The target is an acyl-CoA thioesterase from Actinomycetes.

Target sequence: MTGLRQLRRRVEHVDTDAGGVVHFSRYASLLETAVLENLDRLGVGVRQLTDQGLELAVRDLRMSYRASARFLDRLRVDVQVDRVAGATCELSGAVHREPDGDVAGELLATGALVLCVVDRAGGQAVALPAPLRRALRECRHERQAPTAAEGDRDE

Starting binder: GVTPRERRAYRRIAKFFKEELERLRDLDPAAYANIERQIRRAEELIANSDDLEEVEDYVDAVRQILNWQLEKYGINDFLAALAKVAAQ

Folding the sequences together gives this model.
């Protein structure tokens, strides 16, 4: 139950343009999905916020694109919590193509997201709910600890 | 726990937030109302909570949200002024 888990996805035809190359917006979507699936696993995600009349919002998104993926490439998405404040969480991530036969692995994109929580009724920003804030800090602490052991103990 | 000295320090910060919030009253009444509610919640925590981290986190949240709204209207001196209040 620790840390943020990797996301793995195969490039599907819907993800690509006419030239068979992944549309750039898919990389941001993959990073977001990796974050949201982790939060849901931790019990502090979209469904839990919705039950409290709250919504998760992206306050800022920054992407850097290094290379392109193609149809059927296998992708690995890594995300991490960099900073947790009272009203925001900053996360970063990377999308790699995994090696597959003669196809070399490669860094495809990096990104950073700033998340906040808004009141559904008025759309106004509120403090991160305490369970969400605590879960995010737990993930950040484990990443930064010198710590060979912690992630390895999750089976 | 929260010490009396810590409560006094956070009360000074909350008072400063209320003073700065008045700059939004006519500019953005919806943001004003939202932040006023959150400052009142912060004041309740400052007075009554024994969990310093809870107080710190909530005050930090109000700081962030208020700053975002002030910056929206070109008011960029809030964080520097807050640092002086916090250092007293």
């Amino acid at each position: 139950m620790t840390g943020l888990r990797q996301l793995r996805r195969r490039v599907e035809h819907v993800d690509t343009d006419a030239g068979g190359v992944v549309h750039f917006s898919r990389y941001a979507s993959l990073l977001e999905t990796a974050v949201l699936e982790n939060l849901d696993r931790l019990g502090v995600g979209v469904r839990q916020l919705t039950d409290q009349g709250l919504e998760l919002a992206v306050r800022d998104l920054r992407m850097s694109y290094r290379a392109s993926a193609r149809f059927l490439d296998r992708l690995r998405v890594d995300v991490q919590v960099d900073r947790v404040a009272g009203a925001t969480c900053e996360l970063s991530g990377a999308v790699h193509r995994e090696p597959d036969g003669d196809v070399a692995g490669e860094l495809l994109a990096t990104g950073a997201l700033v998340l906040c929580v808004v009141d559904r009724a008025g759309g106004q920003a509120v403090a991160l709910p305490a369970p969400l804030r605590r879960a995010l800090r737990e993930c950040r602490h484990e990443r930064q600890a010198p710590t060979a052991a912690e992630g390895d103990r999750d089976e | 726990g929260v010490t009396p000295r810590e409560r006094r320090a956070y009360r000074r910060i909350a008072k400063f937030f209320k003073e700065e919030l008045e700059r939004l009253r006519d500019l953005d009444p919806a943001a004003y109302a939202n932040i006023e509610r959150q400052i009142r919640r912060a004041e309740e925590l400052i007075a009554n909570s024994d969990d310093l981290e809870e107080v710190e986190d909530y005050v930090d949240a109000v700081r962030q949200i208020l700053n975002w709204q002030l910056e929206k209207y070109g008011i960029n001196d809030f964080l520097a002024a807050l640092a002086k209040v916090a250092a007293q």

Every structure and binding outcome here is a computer model's prediction, not a measurement.

The first round combines D60S and W68Q. The binder's Asp60 hydrogen-bonds to the backbone of target Gly86, while its Trp68 lies against the target's Arg59, Thr88 and Ala125. The result is a large predicted loss, with no reliable bound arrangement. Losing the broad indole surface or the aspartate's bond could be responsible, but the two cannot be separated.

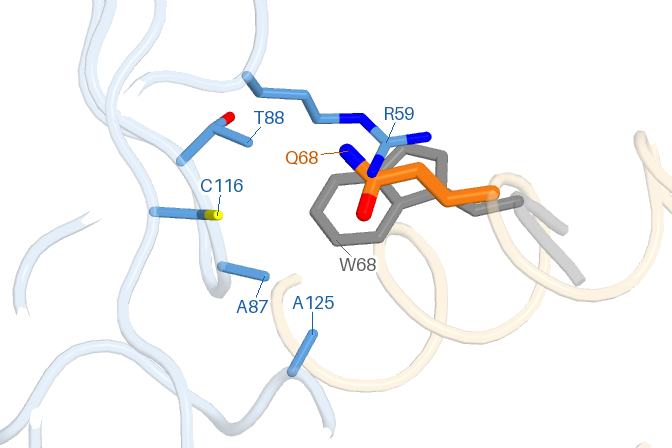
W68Q overlaid on the earlier pose near target Arg59, Thr88 and Ala125, with the old side chain gray, the new one orange and target residues blue. These views use one predicted model apiece and draw its polar contacts as dashes; only those that persist from model to model count as bonds in the text.

Again from the starting design, A30Y changes a binder alanine that grazes target Gln124, and D60L replaces the aspartate bonded to target Gly86. The pair ranks far worse. Tyr30 hydrogen-bonds to target Asp119 and meets Gly122 and Gln124, while Leu60 rests against the target's Ala85 and Gly86. Leucine's side chain cannot hydrogen-bond, a plausible cost, though the tyrosine may also contribute.

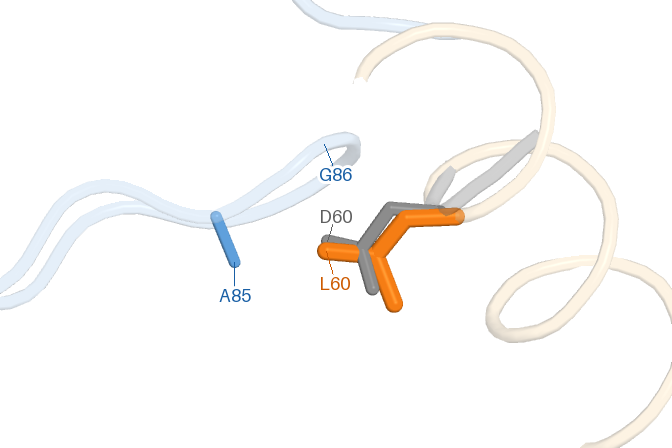
D60L beside target Ala85 and Gly86.

E44D and A81E alter two binder residues with no lasting target contact. The prediction is essentially unchanged. Neither replacement engages the target either, which probably explains the indifference.

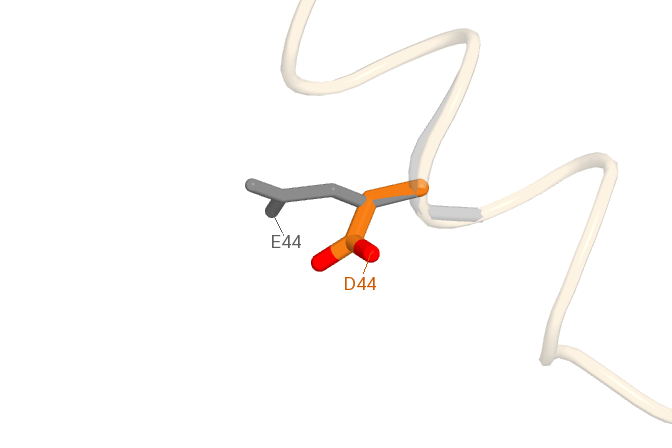
E44D, with no target residue close enough to draw.

Next come E53F and I65Y. The binder's Glu53 only brushes target Arg137, whereas its Ile65 nestles against the target's Ala87, Ala125 and Val126. This variant comes out far behind in the prediction and finds no dependable pose. Tyrosine may fit poorly in that nonpolar patch, or removing an acid near arginine may hurt.

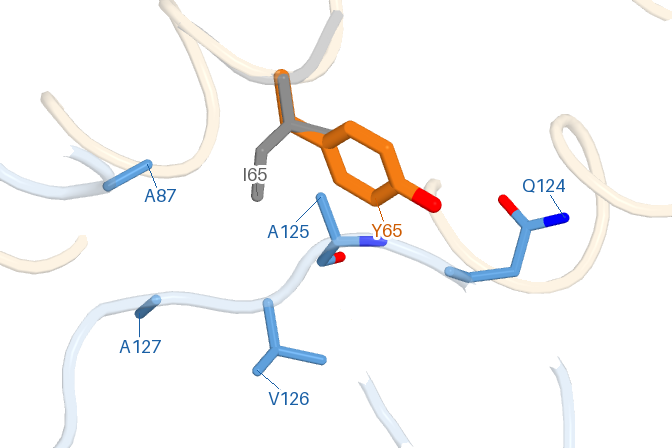
I65Y overlaid on the earlier pose near target Ala87, Ala125 and Val126.

A61K lengthens a binder alanine that sits against the target's Gly86, Ala87 and Ala127. A large predicted loss follows, and the model cannot place the binder with confidence. Such small neighbours allow a close approach, probably leaving no room for a long, charged side chain.

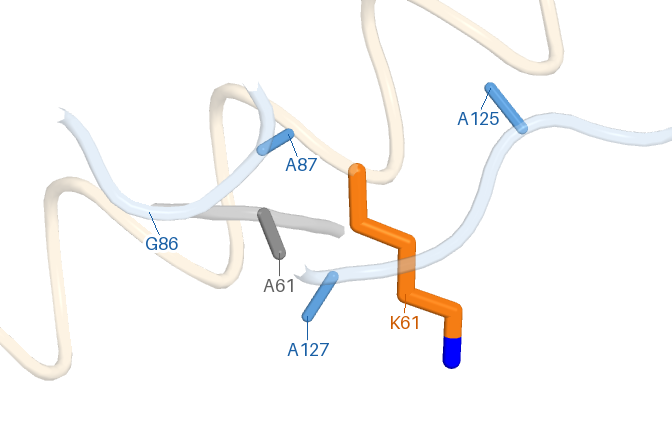
A61K near target Gly86, Ala87 and Ala127.

A61W puts an aromatic ring at the same spot, facing target Gly86, Ala87 and Ala127. It ranks far worse, without a trustworthy complex. Since tryptophan is uncharged, bulk alone seems enough to disrupt this contact.

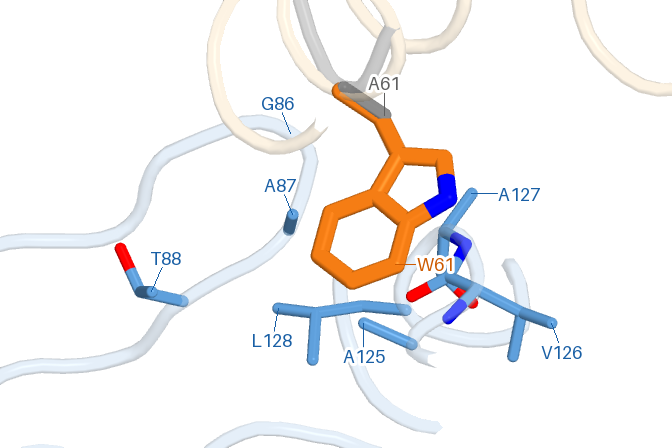
A61W overlaid on the earlier pose near target Gly86, Ala87 and Ala127.

I65W enlarges the binder isoleucine that meets target Ala87, Ala125 and Val126. The variant falls far behind the starting design in the prediction. No convincing pose emerges, suggesting that this version of the interface struggles to accommodate the ring.

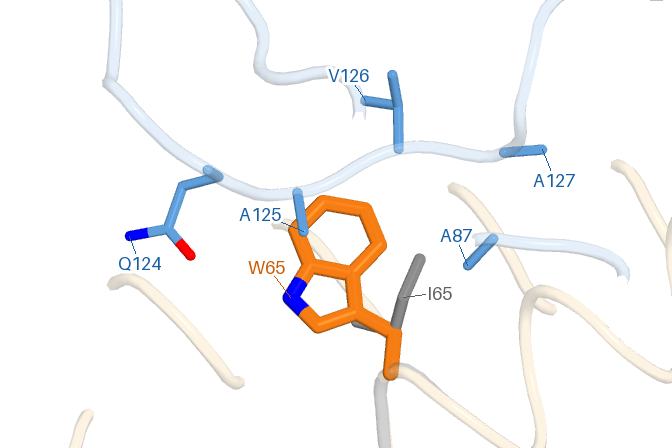
I65W overlaid on the earlier pose near target Ala87, Ala125 and Val126.

The following round pairs E56Y with D57Y. The binder's Glu56 has no persistent target contact, while its Asp57 forms salt bridges with the target's Arg133 and Arg137. The pair brings a predicted gain and becomes the best design so far. Tyr57 lies against both arginines and target Ala85, and hydrogen-bonds to Arg137, while the binder's Glu53 picks up a salt bridge to Arg133. Tyrosine suits arginine because its ring offers a flat contact surface and its hydroxyl a polar partner. Tyr56 stays clear of the target, so Tyr57 is the likelier contributor, although neither is tested alone.

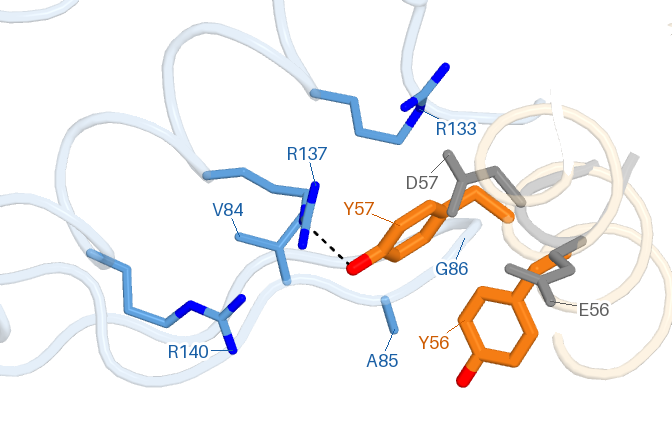
D57Y and E56Y, shown with target Ala85, Arg133 and Arg137.

With both tyrosines carried forward, D60H and A61L change the binder's hydrogen-bond partner for target Gly86 and the alanine against Gly86, Ala87 and Ala127. The predicted loss is large, and no reliable pose remains. Crowding at position 61 would fit the earlier rounds, though histidine may also disturb the backbone bond.

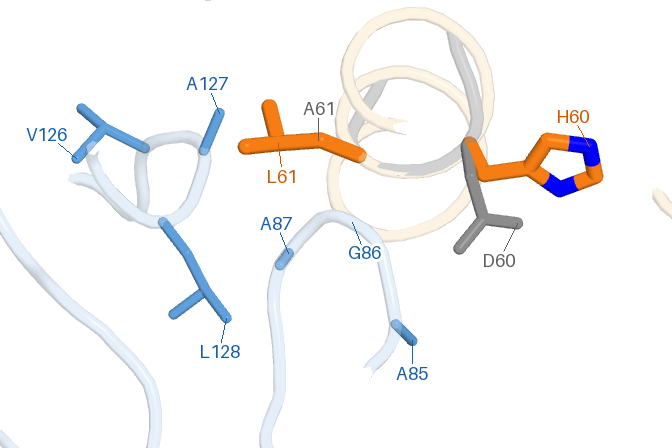
A61L and D60H overlaid on the earlier pose near target Gly86, Ala87 and Ala127.

I65W returns, now in the design with both tyrosines, again replacing the isoleucine against target Ala87, Ala125 and Val126. It ranks about level with the best design so far and is not kept. Trp65 retains those contacts and adds target Ala127, but the binder's Asn34 loses its packing with Gln124, and its Gln38 and Trp68 lose contacts with Ala125. These changes may cancel out. The contacts do not explain why the ring is tolerated this time, but a substitution's effect can evidently depend on the surrounding sequence.

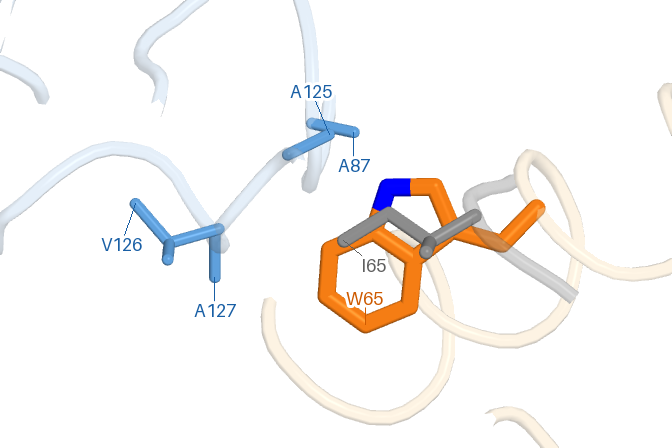
I65W beside target Ala87, Ala125, Val126 and Ala127.

Q64V replaces a binder glutamine that touches target Ala87 and hydrogen-bonds to Thr88 and the backbones of Gly86 and Ala87. It comes out far behind in the prediction. Val64 keeps only the Ala87 contact, although the binder's Trp68 now reaches target Cys116. Short, branched valine probably offers too little reach to compensate for the missing bonds.

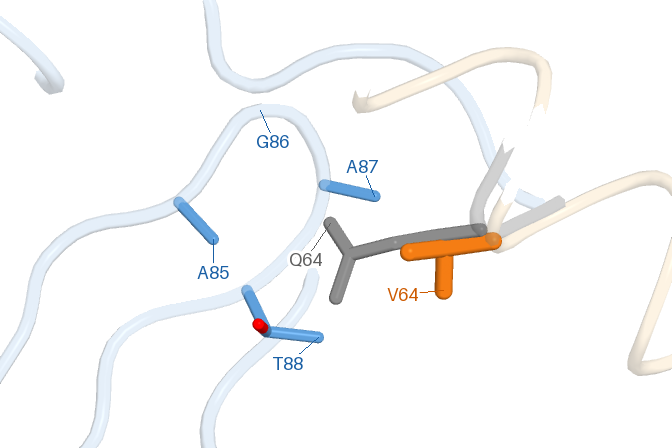
Q64V beside target Gly86, Ala87 and Thr88.

N34H and A61K are tried together. The binder's Asn34 touches target Gln124 and hydrogen-bonds to the backbone of Ala125, while its Ala61 faces the target's Gly86, Ala87 and Ala127. The combination ranks far worse and cannot be confidently positioned. Lysine alone did the same to the starting design, so little can be concluded about histidine.

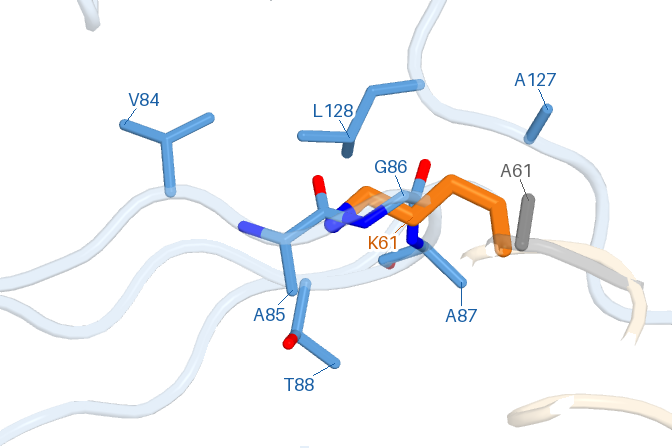
A61K overlaid on the earlier pose near target Gly86, Ala87 and Ala127.

A61L now appears alone, replacing the binder's methyl group against target Gly86, Ala87 and Ala127. The outcome is a large predicted loss, with no credible pose. Leucine behaves like lysine and tryptophan despite their different chemistry, pointing to a limit on size.

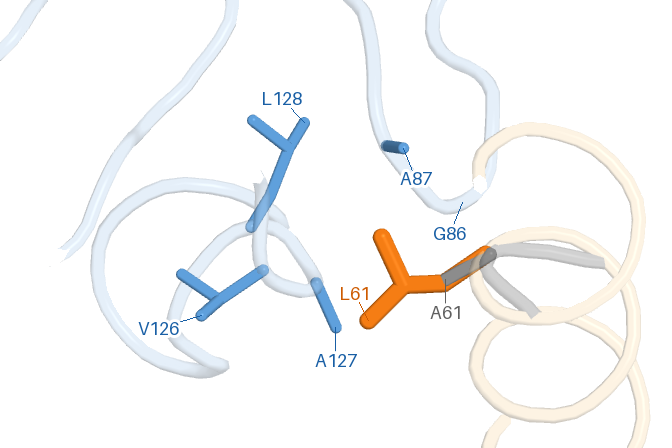
A61L overlaid on the earlier pose near target Gly86, Ala87 and Ala127.

A30K changes the binder alanine lying just within reach of target Gln124. The ranking holds roughly steady, and the substitution is dropped. Lys30 also only skims Gln124, so this edge position seems to have room for lysine but little use for it.

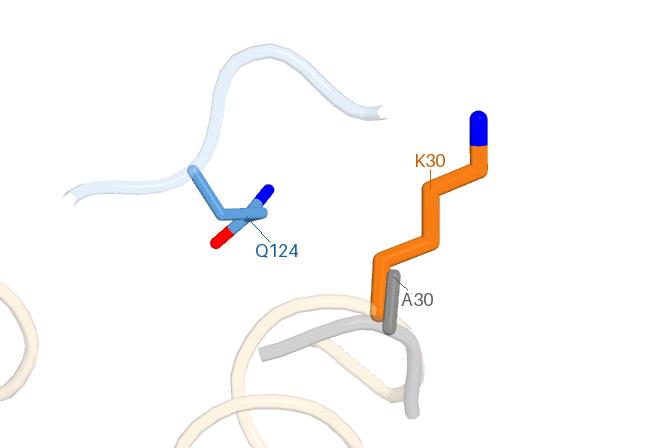
A30K near target Gln124.

Q64M revisits the binder glutamine bonded to target Gly86, Ala87 and Thr88. There is no clear predicted gain or loss, so glutamine stays. The binder shifts, Met64 settles against the target's Ala85, Ala87 and Thr88, and the binder's Arg63 no longer sits near the like-charged target Arg83. Unlike valine, long and flexible methionine may make up for the lost hydrogen bonds through wider contact, perhaps helped by reduced repulsion.

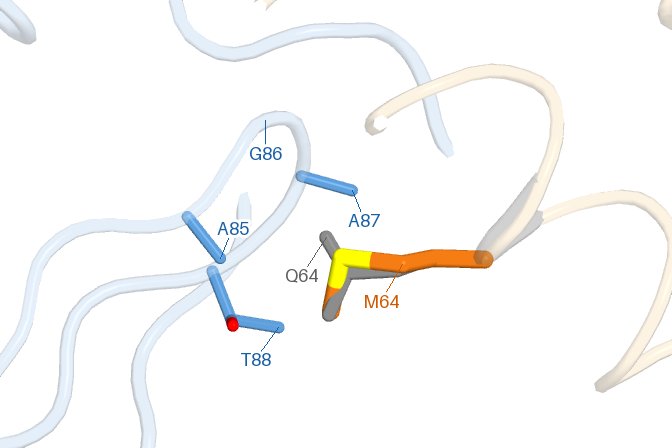
Q64M beside target Ala85, Ala87 and Thr88.

Y58Q replaces a binder tyrosine resting against target Ala127. It comes out ahead in the prediction and joins the best design so far. Gln58 makes only glancing contact with Ala127, while the binder's Gln38 trades a hydrogen bond to the backbone of target Ala125 for contact with Val126. Removing the ring may let the binder settle more comfortably, but the contacts offer no clear explanation.

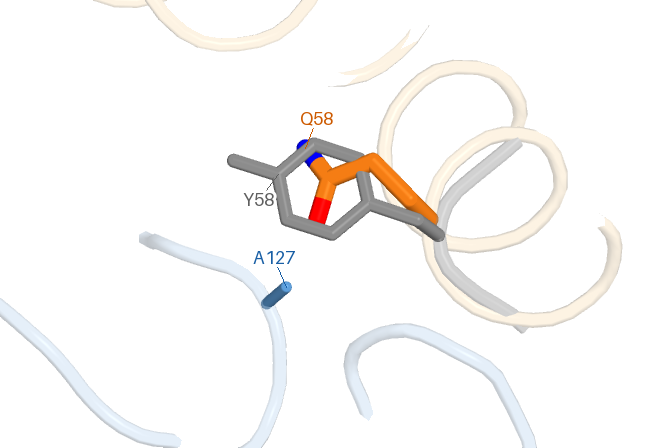
Y58Q near target Ala127.

Building on that design, P4R and A81R change two binder residues that do not steadily touch the target. The variant ranks about the same and is set aside. Neither arginine finds a target partner, and the loss of binder Gln38's contact with target Val126 appears to matter little.

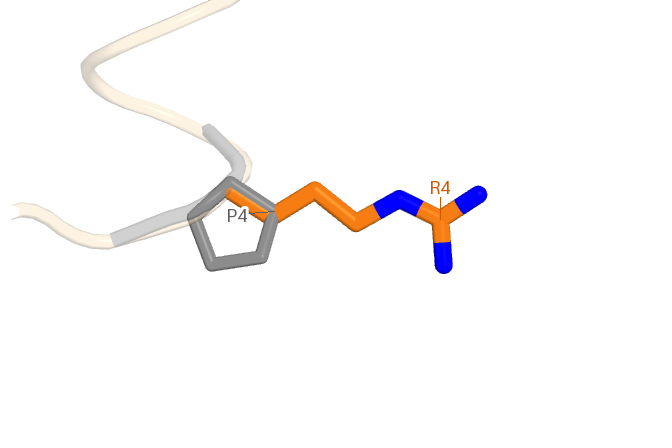
P4R, with the old binder overlaid on the new pose and no target residue close enough to draw.

E20H changes a binder residue without regular target contact, and Q38L replaces the glutamine against target Val126. The prediction hardly moves, and neither is retained. His20 remains uninvolved, while Leu38 lightly touches the target's Ala125 and Ala127, suggesting that glutamine is not essential here.

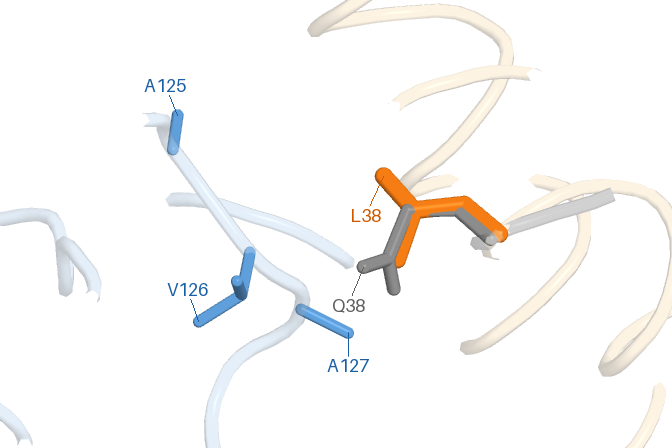
Q38L near target Ala125, Val126 and Ala127.

The best design overall carries E56Y, D57Y and Y58Q. It ranks far better than the start, and its interface is predicted with confidence.

Final binder: GVTPRERRAYRRIAKFFKEELERLRDLDPAAYANIERQIRRAEELIANSDDLEEVYYQVDAVRQILNWQLEKYGINDFLAALAKVAAQ

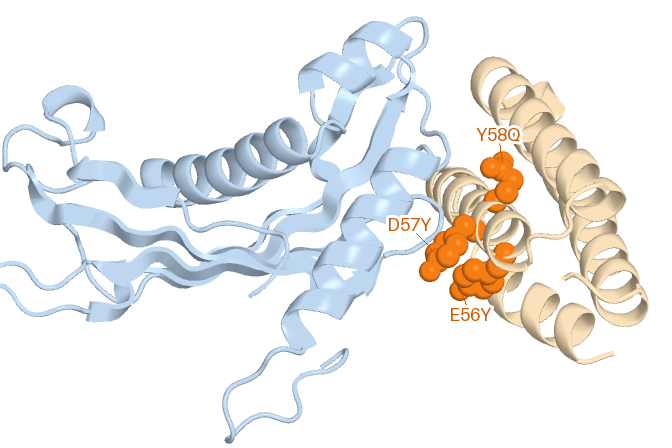
The final complex, with the target pale blue, the binder pale orange and the side chains that differ from the start as orange spheres.

The predictions favor a binder whose third helix fits closely against the target loops spanning Ala85 to Thr88 and Gln124 to Ala127. Binder position 61 should stay small, since every larger replacement for alanine ranks far worse. Position 64 suits a long, unbranched side chain, either hydrogen-bonding glutamine or methionine, rather than valine. Nonpolar isoleucine is the safer choice at 65, where tryptophan is at best neutral.

Around that center, the favored design keeps Asp60 and Asn34 bonded to the target backbone and Trp68 against the target's Arg59, Ala87, Thr88 and Ala125, though none of the three is changed alone. The target's Arg133 and Arg137 appear well served by the binder's aromatic Tyr57 together with acidic Glu53, and glutamine is preferred to tyrosine at binder position 58. Above all, the predictions argue against crowding the target's Gly86 and Ala87, and they show little return from changing only residues that never reach the target.